# Shaping an antibody against RraB

The target is RraB, a protein inhibitor of ribonuclease E from Pseudomonadota. The site spans its N-terminal residues, a helix carrying L77 and L78, a strand running through D97 to V101, and a loop around E52.

Target sequence: MFANMKAHTAWDLNGDLLWGYYFTAASKPELEEASKALVARGYRLVEVRPLEKASAGVPDLWQLHVERVEHHTPESLLARNEELYALAAKLRLNSYDGMDVGPAK

Starting antibody Fv: VH: QVQLVQSGAEVKKPGSSVKVSCKASGDDIIFYVFSWVRQAPGQGLEWMGGINPMLGKTNYAPKFQDTVTITADKSTNTVYMEMRSLRSEDTAVYYCASTGNLRLEGYALDPWGQGTLVTVSS VL: QSALTQPASVSGSPGQSITISCTGTSSDVGYFEYVSWYQQHPGKAPKLMIFDVSKRPSGVSNRFSGSKSGNTASLTISGLQVEDEADYYCSSRGYSFTRFVFGGGTKLTVL

Computed backbone of the complex, before any changes:
Amino acid sequence: MFANMKAHTAWDLNGDLLWGYYFTAASKPELEEASKALVARGYRLVEVRPLEKASAGVPDLWQLHVERVEHHTPESLLARNEELYALAAKLRLNSYDGMDVGPAK
Amino acid sequence: QVQLVQSGAEVKKPGSSVKVSCKASGDDIIFYVFSWVRQAPGQGLEWMGGINPMLGKTNYAPKFQDTVTITADKSTNTVYMEMRSLRSEDTAVYYCASTGNLRLEGYALDPWGQGTLVTVSS
Amino acid sequence: QSALTQPASVSGSPGQSITISCTGTSSDVGYFEYVSWYQQHPGKAPKLMIFDVSKRPSGVSNRFSGSKSGNTASLTISGLQVEDEADYYCSSRGYSFTRFVFGGGTKLTVL
Repeated sequence: MFANMKAHTAWDLNGDLLWGYYFTAASKPELEEASKALVARGYRLVEVRPLEKASAGVPDLWQLHVERVEHHTPESLLARNEELYALAAKLRLNSYDGMDVGPAK
Repeated sequence: QVQLVQSGAEVKKPGSSVKVSCKASGDDIIFYVFSWVRQAPGQGLEWMGGINPMLGKTNYAPKFQDTVTITADKSTNTVYMEMRSLRSEDTAVYYCASTGNLRLEGYALDPWGQGTLVTVSS
Repeated sequence: QSALTQPASVSGSPGQSITISCTGTSSDVGYFEYVSWYQQHPGKAPKLMIFDVSKRPSGVSNRFSGSKSGNTASLTISGLQVEDEADYYCSSRGYSFTRFVFGGGTKLTVL
């Protein structure tokens, strides 16, 4: 991640970037409740959407996408991922699936 | 940029085990997801499993769940795939591949290691 | 059996366009999200050609394009060249960043 940002972008690695965080759950209401908890913690809601199923026999699964403009070091990103993993477990979500990063603008 | 270099070819007897290494350079493995993919001679690509070293999470295809263990060693920046109870049908090229988290690059497998031939014969 | 269905082979002449399909109808696929396409020449590791359904990595020719409609994804190669002769695999990432599935592969022959 950080080496790829240095090699492949003109982004300021010491400044703010747009960090996305992703969660899944079996129902939309579960993620709507989780989004409220995350918004109260300073995250911005991007969307709650159903995942596209391969066939009618696959159970419904929903994705929550929140984001935050912030700075991370490798250490702060590790700590954030541990925090969000624990939050997803506390809220009984299907998973904290991971994160991505893009330019602040 | 991240580069993946795998351990050399191996010849094994049925019933034994093999541990293939995938050494990453250019960045820390905790910022990547890694997958192991095999390809038997003349056959297609088959996803075996993956690991997220940062979260300590693994996933396996059902076919491999009982015989494959994927691990990561942060101190040597290396991911491993160990396959137990080898059979002749496990003869294949074994690839490691990584997925970064830059939005511009998506969530695909890139880059790939060079592959490791494992031959299982009596 | 592959979790994703691809034709076993397709062929075309230099300069033509061809399309390779990838259909996610197996329960083993789970979720048909974030489709990617890989090119593999004999003896080589696979190379990423298309990600996130329709996006090209830096350095991949715009002759390669991708699309998806319902549970079927398509790779289109325009202006076919002899060096395009290879095996092509689709892949889908499901709900988890650590889980992938592959199609059975399509052998492209350039005549």

Numbering is sequential along each chain, not by an antibody scheme. Every structure and binding effect here is computed, not measured. Each step is compared with the reference, the best design so far.

## Step 1: heavy-chain D27→R and R103→Y

Problem: What is the net effect on binding of these two mutations?

Solution: A large predicted loss, with no reliable pose. In the reference, heavy-chain D27 hydrogen-bonds to the backbone of target M1 and A3, and heavy-chain R103 forms a salt bridge with target D100. Both charge changes could hurt, but their effects cannot be separated.

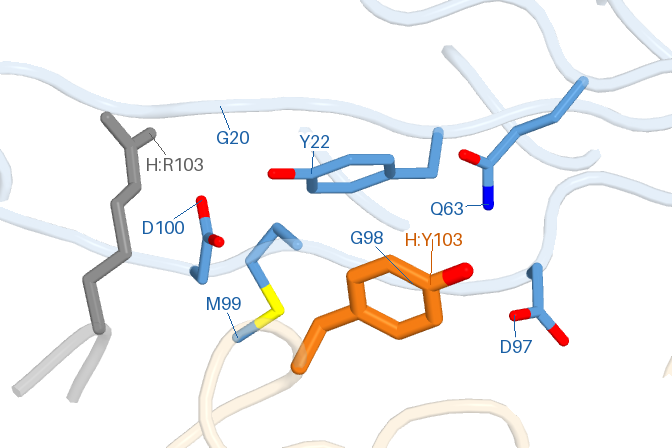
Heavy-chain R103→Y, overlaid on the reference pose near target Y22 and D100, with the old side chain gray, the new orange and target residues blue. Each close-up shows one of several predicted models, with close polar atoms joined by dashes; the description keeps to bonds found in a majority of the models.

## Step 2: heavy-chain L104→F and light-chain Y34→V

Problem: How is binding affected by this pair?

Solution: Negatively, the prediction says. Phenylalanine rests against target W11 as leucine does, while valine gives up tyrosine's faint contact with target R49. Heavy-chain N101 also loses its hydrogen bond to target M99. Either mutation could be responsible.

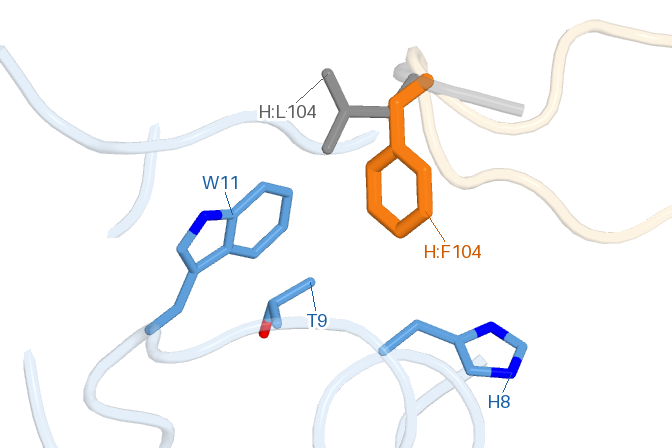
Heavy-chain L104→F beside target H8, T9 and W11.

## Step 3: heavy-chain R103→T

Problem: What is the verdict on threonine here?

Solution: Detrimental, as modelled. Arginine pairs with target D100 and makes a backbone hydrogen bond with target V101. Threonine does neither and only grazes target M1, suggesting that the long, positive side chain anchors the loop.

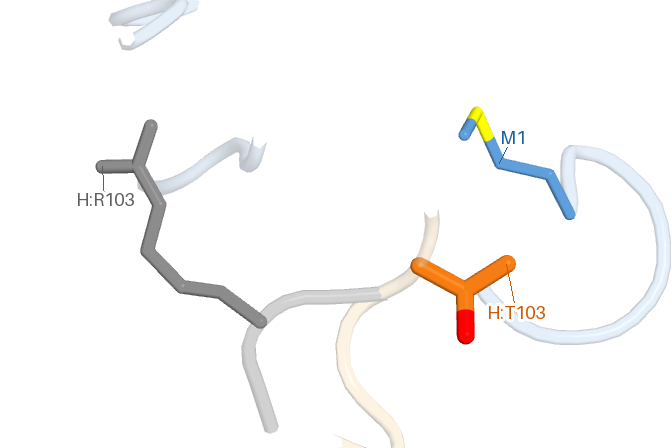
Heavy-chain R103→T near target M1, with the old binder overlaid on the new pose.

## Step 4: heavy-chain F31→M and light-chain E33→R

Problem: Which direction does binding move with these mutations?

Solution: Downward in the prediction, and the pose shifts. Methionine keeps target M1 and F2 but loses phenylalanine's contacts with P74 and L77. Arginine trades glutamate's salt bridge to target R49 for one to E47, putting its positive charge near R49. Both changes may contribute.

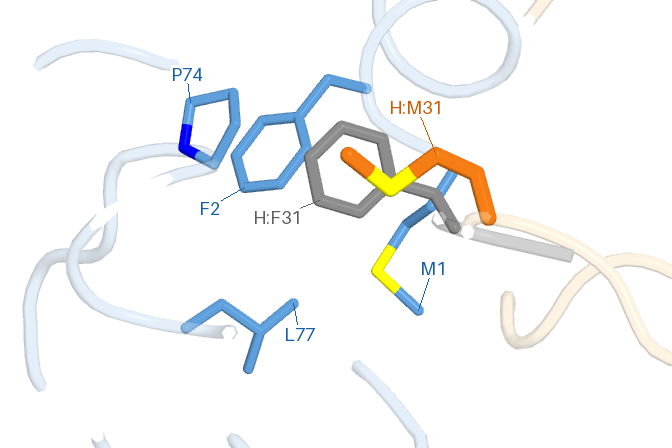
Heavy-chain F31→M among target M1, F2, P74 and L77.

## Step 5: heavy-chain D27→N and L102→G

Problem: What is the net effect of altering the reference this way?

Solution: A large computed loss, without a trustworthy pose. Asparagine removes a charge beside the target's N-terminus, and glycine removes the side chain that lies against target N4 and M5. Neither mutation can be blamed alone.

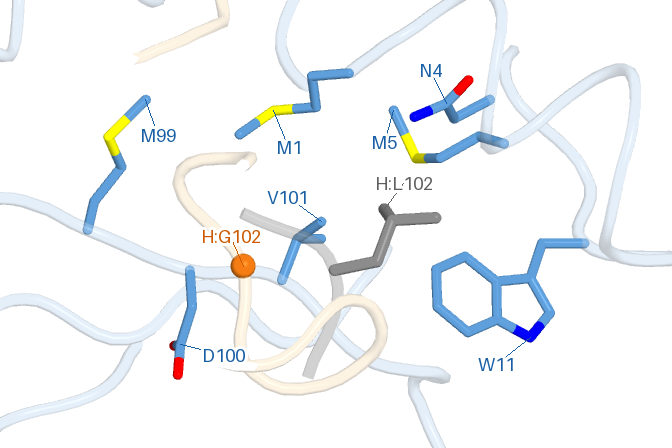
Heavy-chain L102→G, overlaid on the reference pose near target M1, N4, M5 and W11.

## Step 6: heavy-chain L104→E

Problem: How is binding affected by glutamate here?

Solution: It isn't, really, in the prediction, so the reference stays. Glutamate retains leucine's contact with target W11 and also reaches target P103. Its methylene groups may stand in for leucine's nonpolar surface.

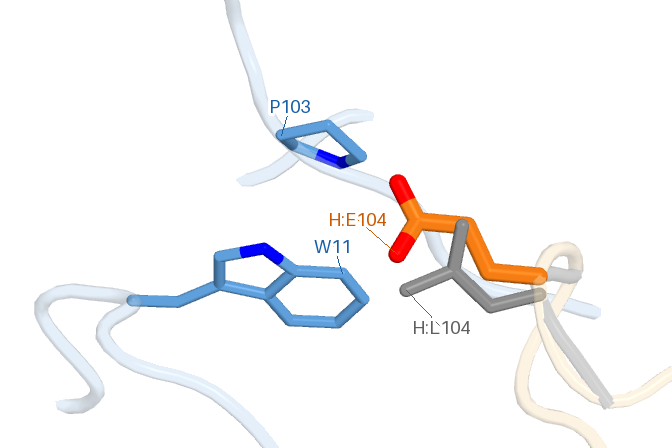
Heavy-chain L104→E beside target W11 and P103.

## Step 7: light-chain Y31→G

Problem: What is the verdict on this mutation?

Solution: Neutral, as computed, and it is not kept. Tyrosine touches target L51, K53, V58 and L61 and hydrogen-bonds to the P59 backbone, whereas glycine makes no lasting contact. The pose shifts and heavy-chain R103 reaches target L18, but the contacts do not explain why so little changes overall.

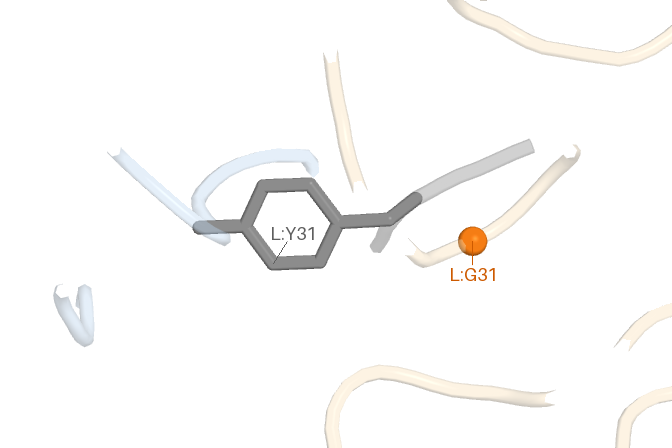
Light-chain Y31→G, with the old binder overlaid on the new pose and no target residue close enough to draw.

## Step 8: light-chain Y95→P

Problem: Which direction does binding move with proline?

Solution: Downward, by prediction. Tyrosine covers target L51 and L61, while proline reaches only L61, and several heavy-chain contacts rearrange. Shorter reach or a constrained backbone may be the cause.

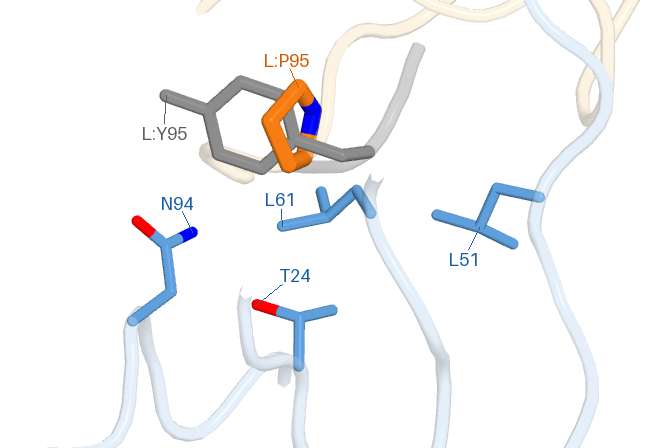
Light-chain Y95→P near target L51 and L61.

## Step 9: heavy-chain L102→D and light-chain Y31→F

Problem: What is the net effect of this pair?

Solution: A predicted loss. Aspartate replaces leucine's packing against target N4 and M5 with a hydrogen bond to N4. Phenylalanine, lacking the hydroxyl, loses the bond to target P59 and settles on L51 and E52. Since glycine is tolerated at that light-chain position, aspartate is the likelier cause, though it is not tested alone.

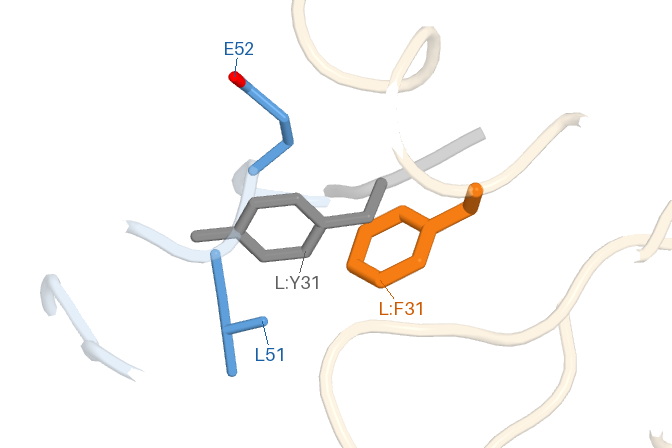
Light-chain Y31→F beside target L51 and E52, with the old binder overlaid on the new pose.

## Step 10: light-chain G30→V

Problem: How is binding affected by valine here?

Solution: Negatively, as modelled. Glycine makes a backbone hydrogen bond with target A54; valine loses it and merely brushes target K53, A54 and V58. A branched side chain may disfavor the loop shape that bond requires.

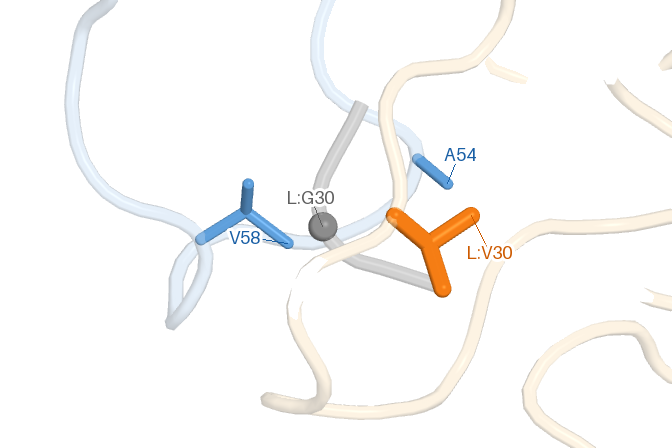
Light-chain G30→V near target A54 and V58.

## Step 11: heavy-chain N101→W and light-chain F97→N

Problem: What is the verdict on these mutations?

Solution: Neutral in the prediction, so neither is kept. The pose shifts: tryptophan gives up the original contacts with target M1 and V101 and lies against Y85, D97 and G98. The new light-chain asparagine loses phenylalanine's packing on target Y22, D97 and G98. Gains and losses may cancel.

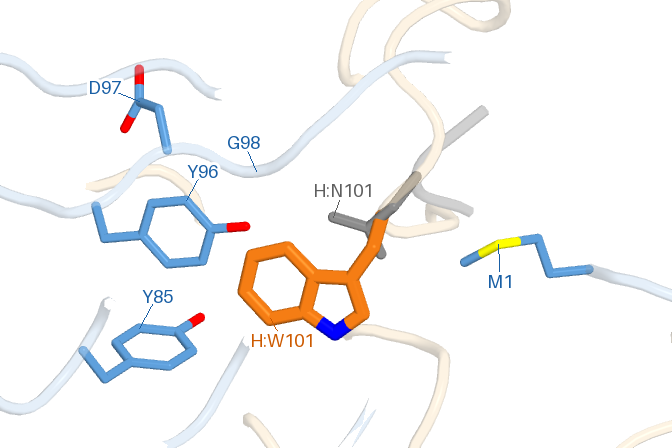
Heavy-chain N101→W near target Y85, D97 and G98, with the old binder overlaid on the new pose.

## Step 12: light-chain F32→Y

Problem: Which direction does binding move with an added hydroxyl?

Solution: Downward, as computed. Phenylalanine's backbone hydrogen bond with target E52 disappears, and tyrosine leans on target A54 instead. The new packing apparently does not compensate.

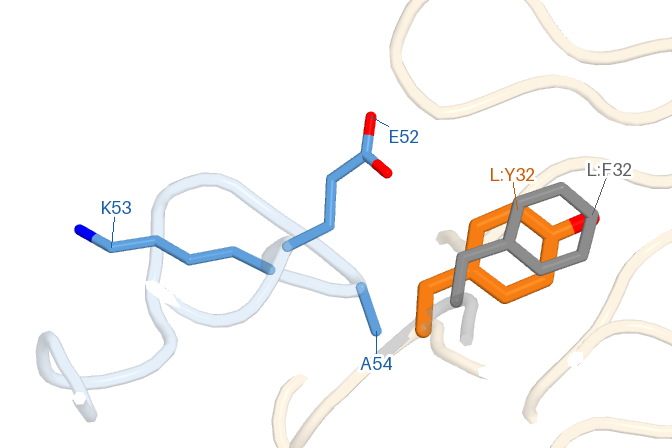
Light-chain F32→Y beside target E52, K53 and A54.

## Step 13: heavy-chain L102→K

Problem: What is the net effect of lysine here?

Solution: A predicted loss. The side chain leaves target N4 and M5 for Y22 as the pose shifts. Together with the glycine and aspartate variants, this suggests that the position needs nonpolar bulk.

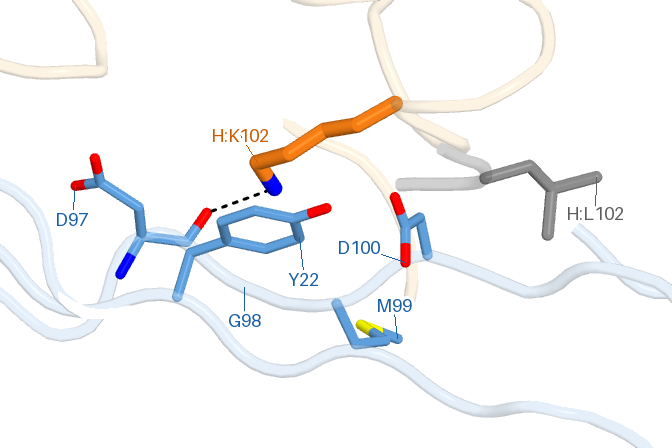
Heavy-chain L102→K near target Y22 and D97 to D100, with the old binder overlaid on the new pose.

## Step 14: light-chain Y95→R and R99→H

Problem: How is binding affected by this pair?

Solution: Positively, the prediction says, and both mutations enter the reference. The new arginine keeps tyrosine's contacts with target L51 and L61, adds packing against E52, and hydrogen-bonds to the backbone of E52 and P59. Its long stem and donor-rich tip seem suited to this loop. Light-chain position 99 makes no lasting target contact before or after, but an indirect contribution remains possible.

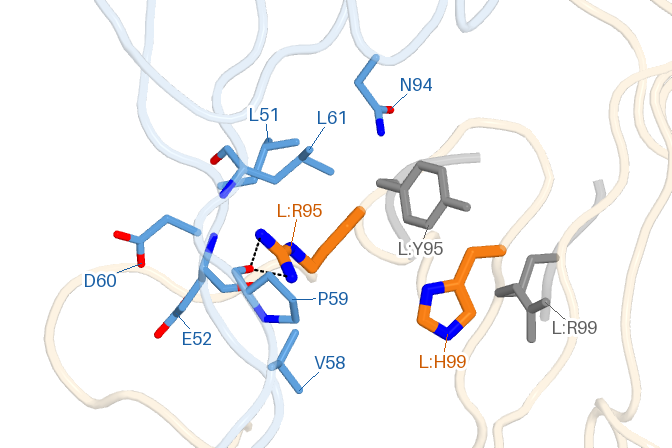
Light-chain Y95→R and R99→H, with target L51, E52, P59 and L61.

## Step 15: heavy-chain N101→L

Problem: What is the verdict on leucine here?

Solution: Beneficial, as modelled, and it joins the reference. Leucine exchanges asparagine's hydrogen bond to the target M99 backbone for packing against M99, keeping the M1 contact and the backbone bond with V101. Heavy-chain L102 also gains contacts with target M1 and V101. A moderately sized nonpolar residue probably suits the two methionines.

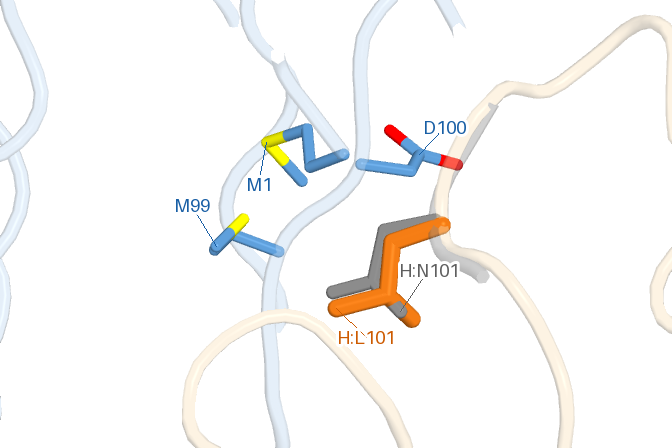
Heavy-chain N101→L beside target M1, M99 and D100.

## Step 16: heavy-chain L104→A

Problem: Which direction does binding move with alanine?

Solution: Downward in the prediction, so leucine stays. Alanine loses the contact with target W11, and heavy-chain L102 loses target M1 and V101. Given that glutamate is tolerated, reach seems to matter more than strict hydrophobicity.

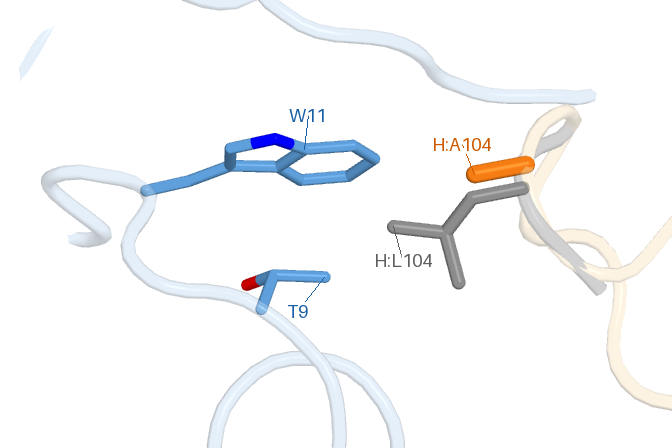
Heavy-chain L104→A near target T9 and W11.

## The resulting design

The best design comes from step 15 and carries heavy-chain N101→L with light-chain Y95→R and R99→H. It has a confidently modelled interface and is predicted to bind far better than the start.

Final sequence: VH: QVQLVQSGAEVKKPGSSVKVSCKASGDDIIFYVFSWVRQAPGQGLEWMGGINPMLGKTNYAPKFQDTVTITADKSTNTVYMEMRSLRSEDTAVYYCASTGLLRLEGYALDPWGQGTLVTVSS VL: QSALTQPASVSGSPGQSITISCTGTSSDVGYFEYVSWYQQHPGKAPKLMIFDVSKRPSGVSNRFSGSKSGNTASLTISGLQVEDEADYYCSSRGRSFTHFVFGGGTKLTVL

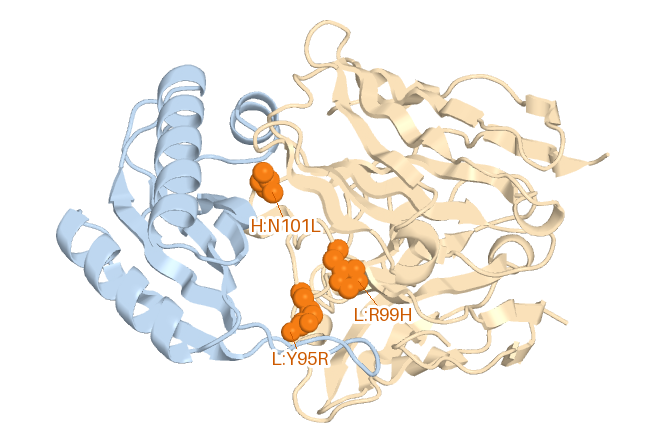
The final complex, with the target pale blue, the binder pale orange and the mutated side chains as orange spheres.

## What this target wants

The predictions favor a nonpolar heavy-chain CDR3 core, with L101 against target M1 and M99 and L102 against N4 and M5. Beside it, they favor heavy-chain R103 paired with target D100, and a side chain at heavy-chain 104 long enough to reach target W11. On the light chain, they favor R95, tested only alongside H99, covering the target's leucines and donating hydrogen bonds to the loop backbone.

Heavy-chain D27 and F31 and light-chain E33 and F97 also hold contacts in the final model, though none is mutated alone. Light-chain Y31 appears dispensable in the starting design.

The predictions disfavor charge at heavy-chain 102, shortening heavy-chain R103 to threonine or L104 to alanine, proline at light-chain 95, and enlarging light-chain G30 or F32.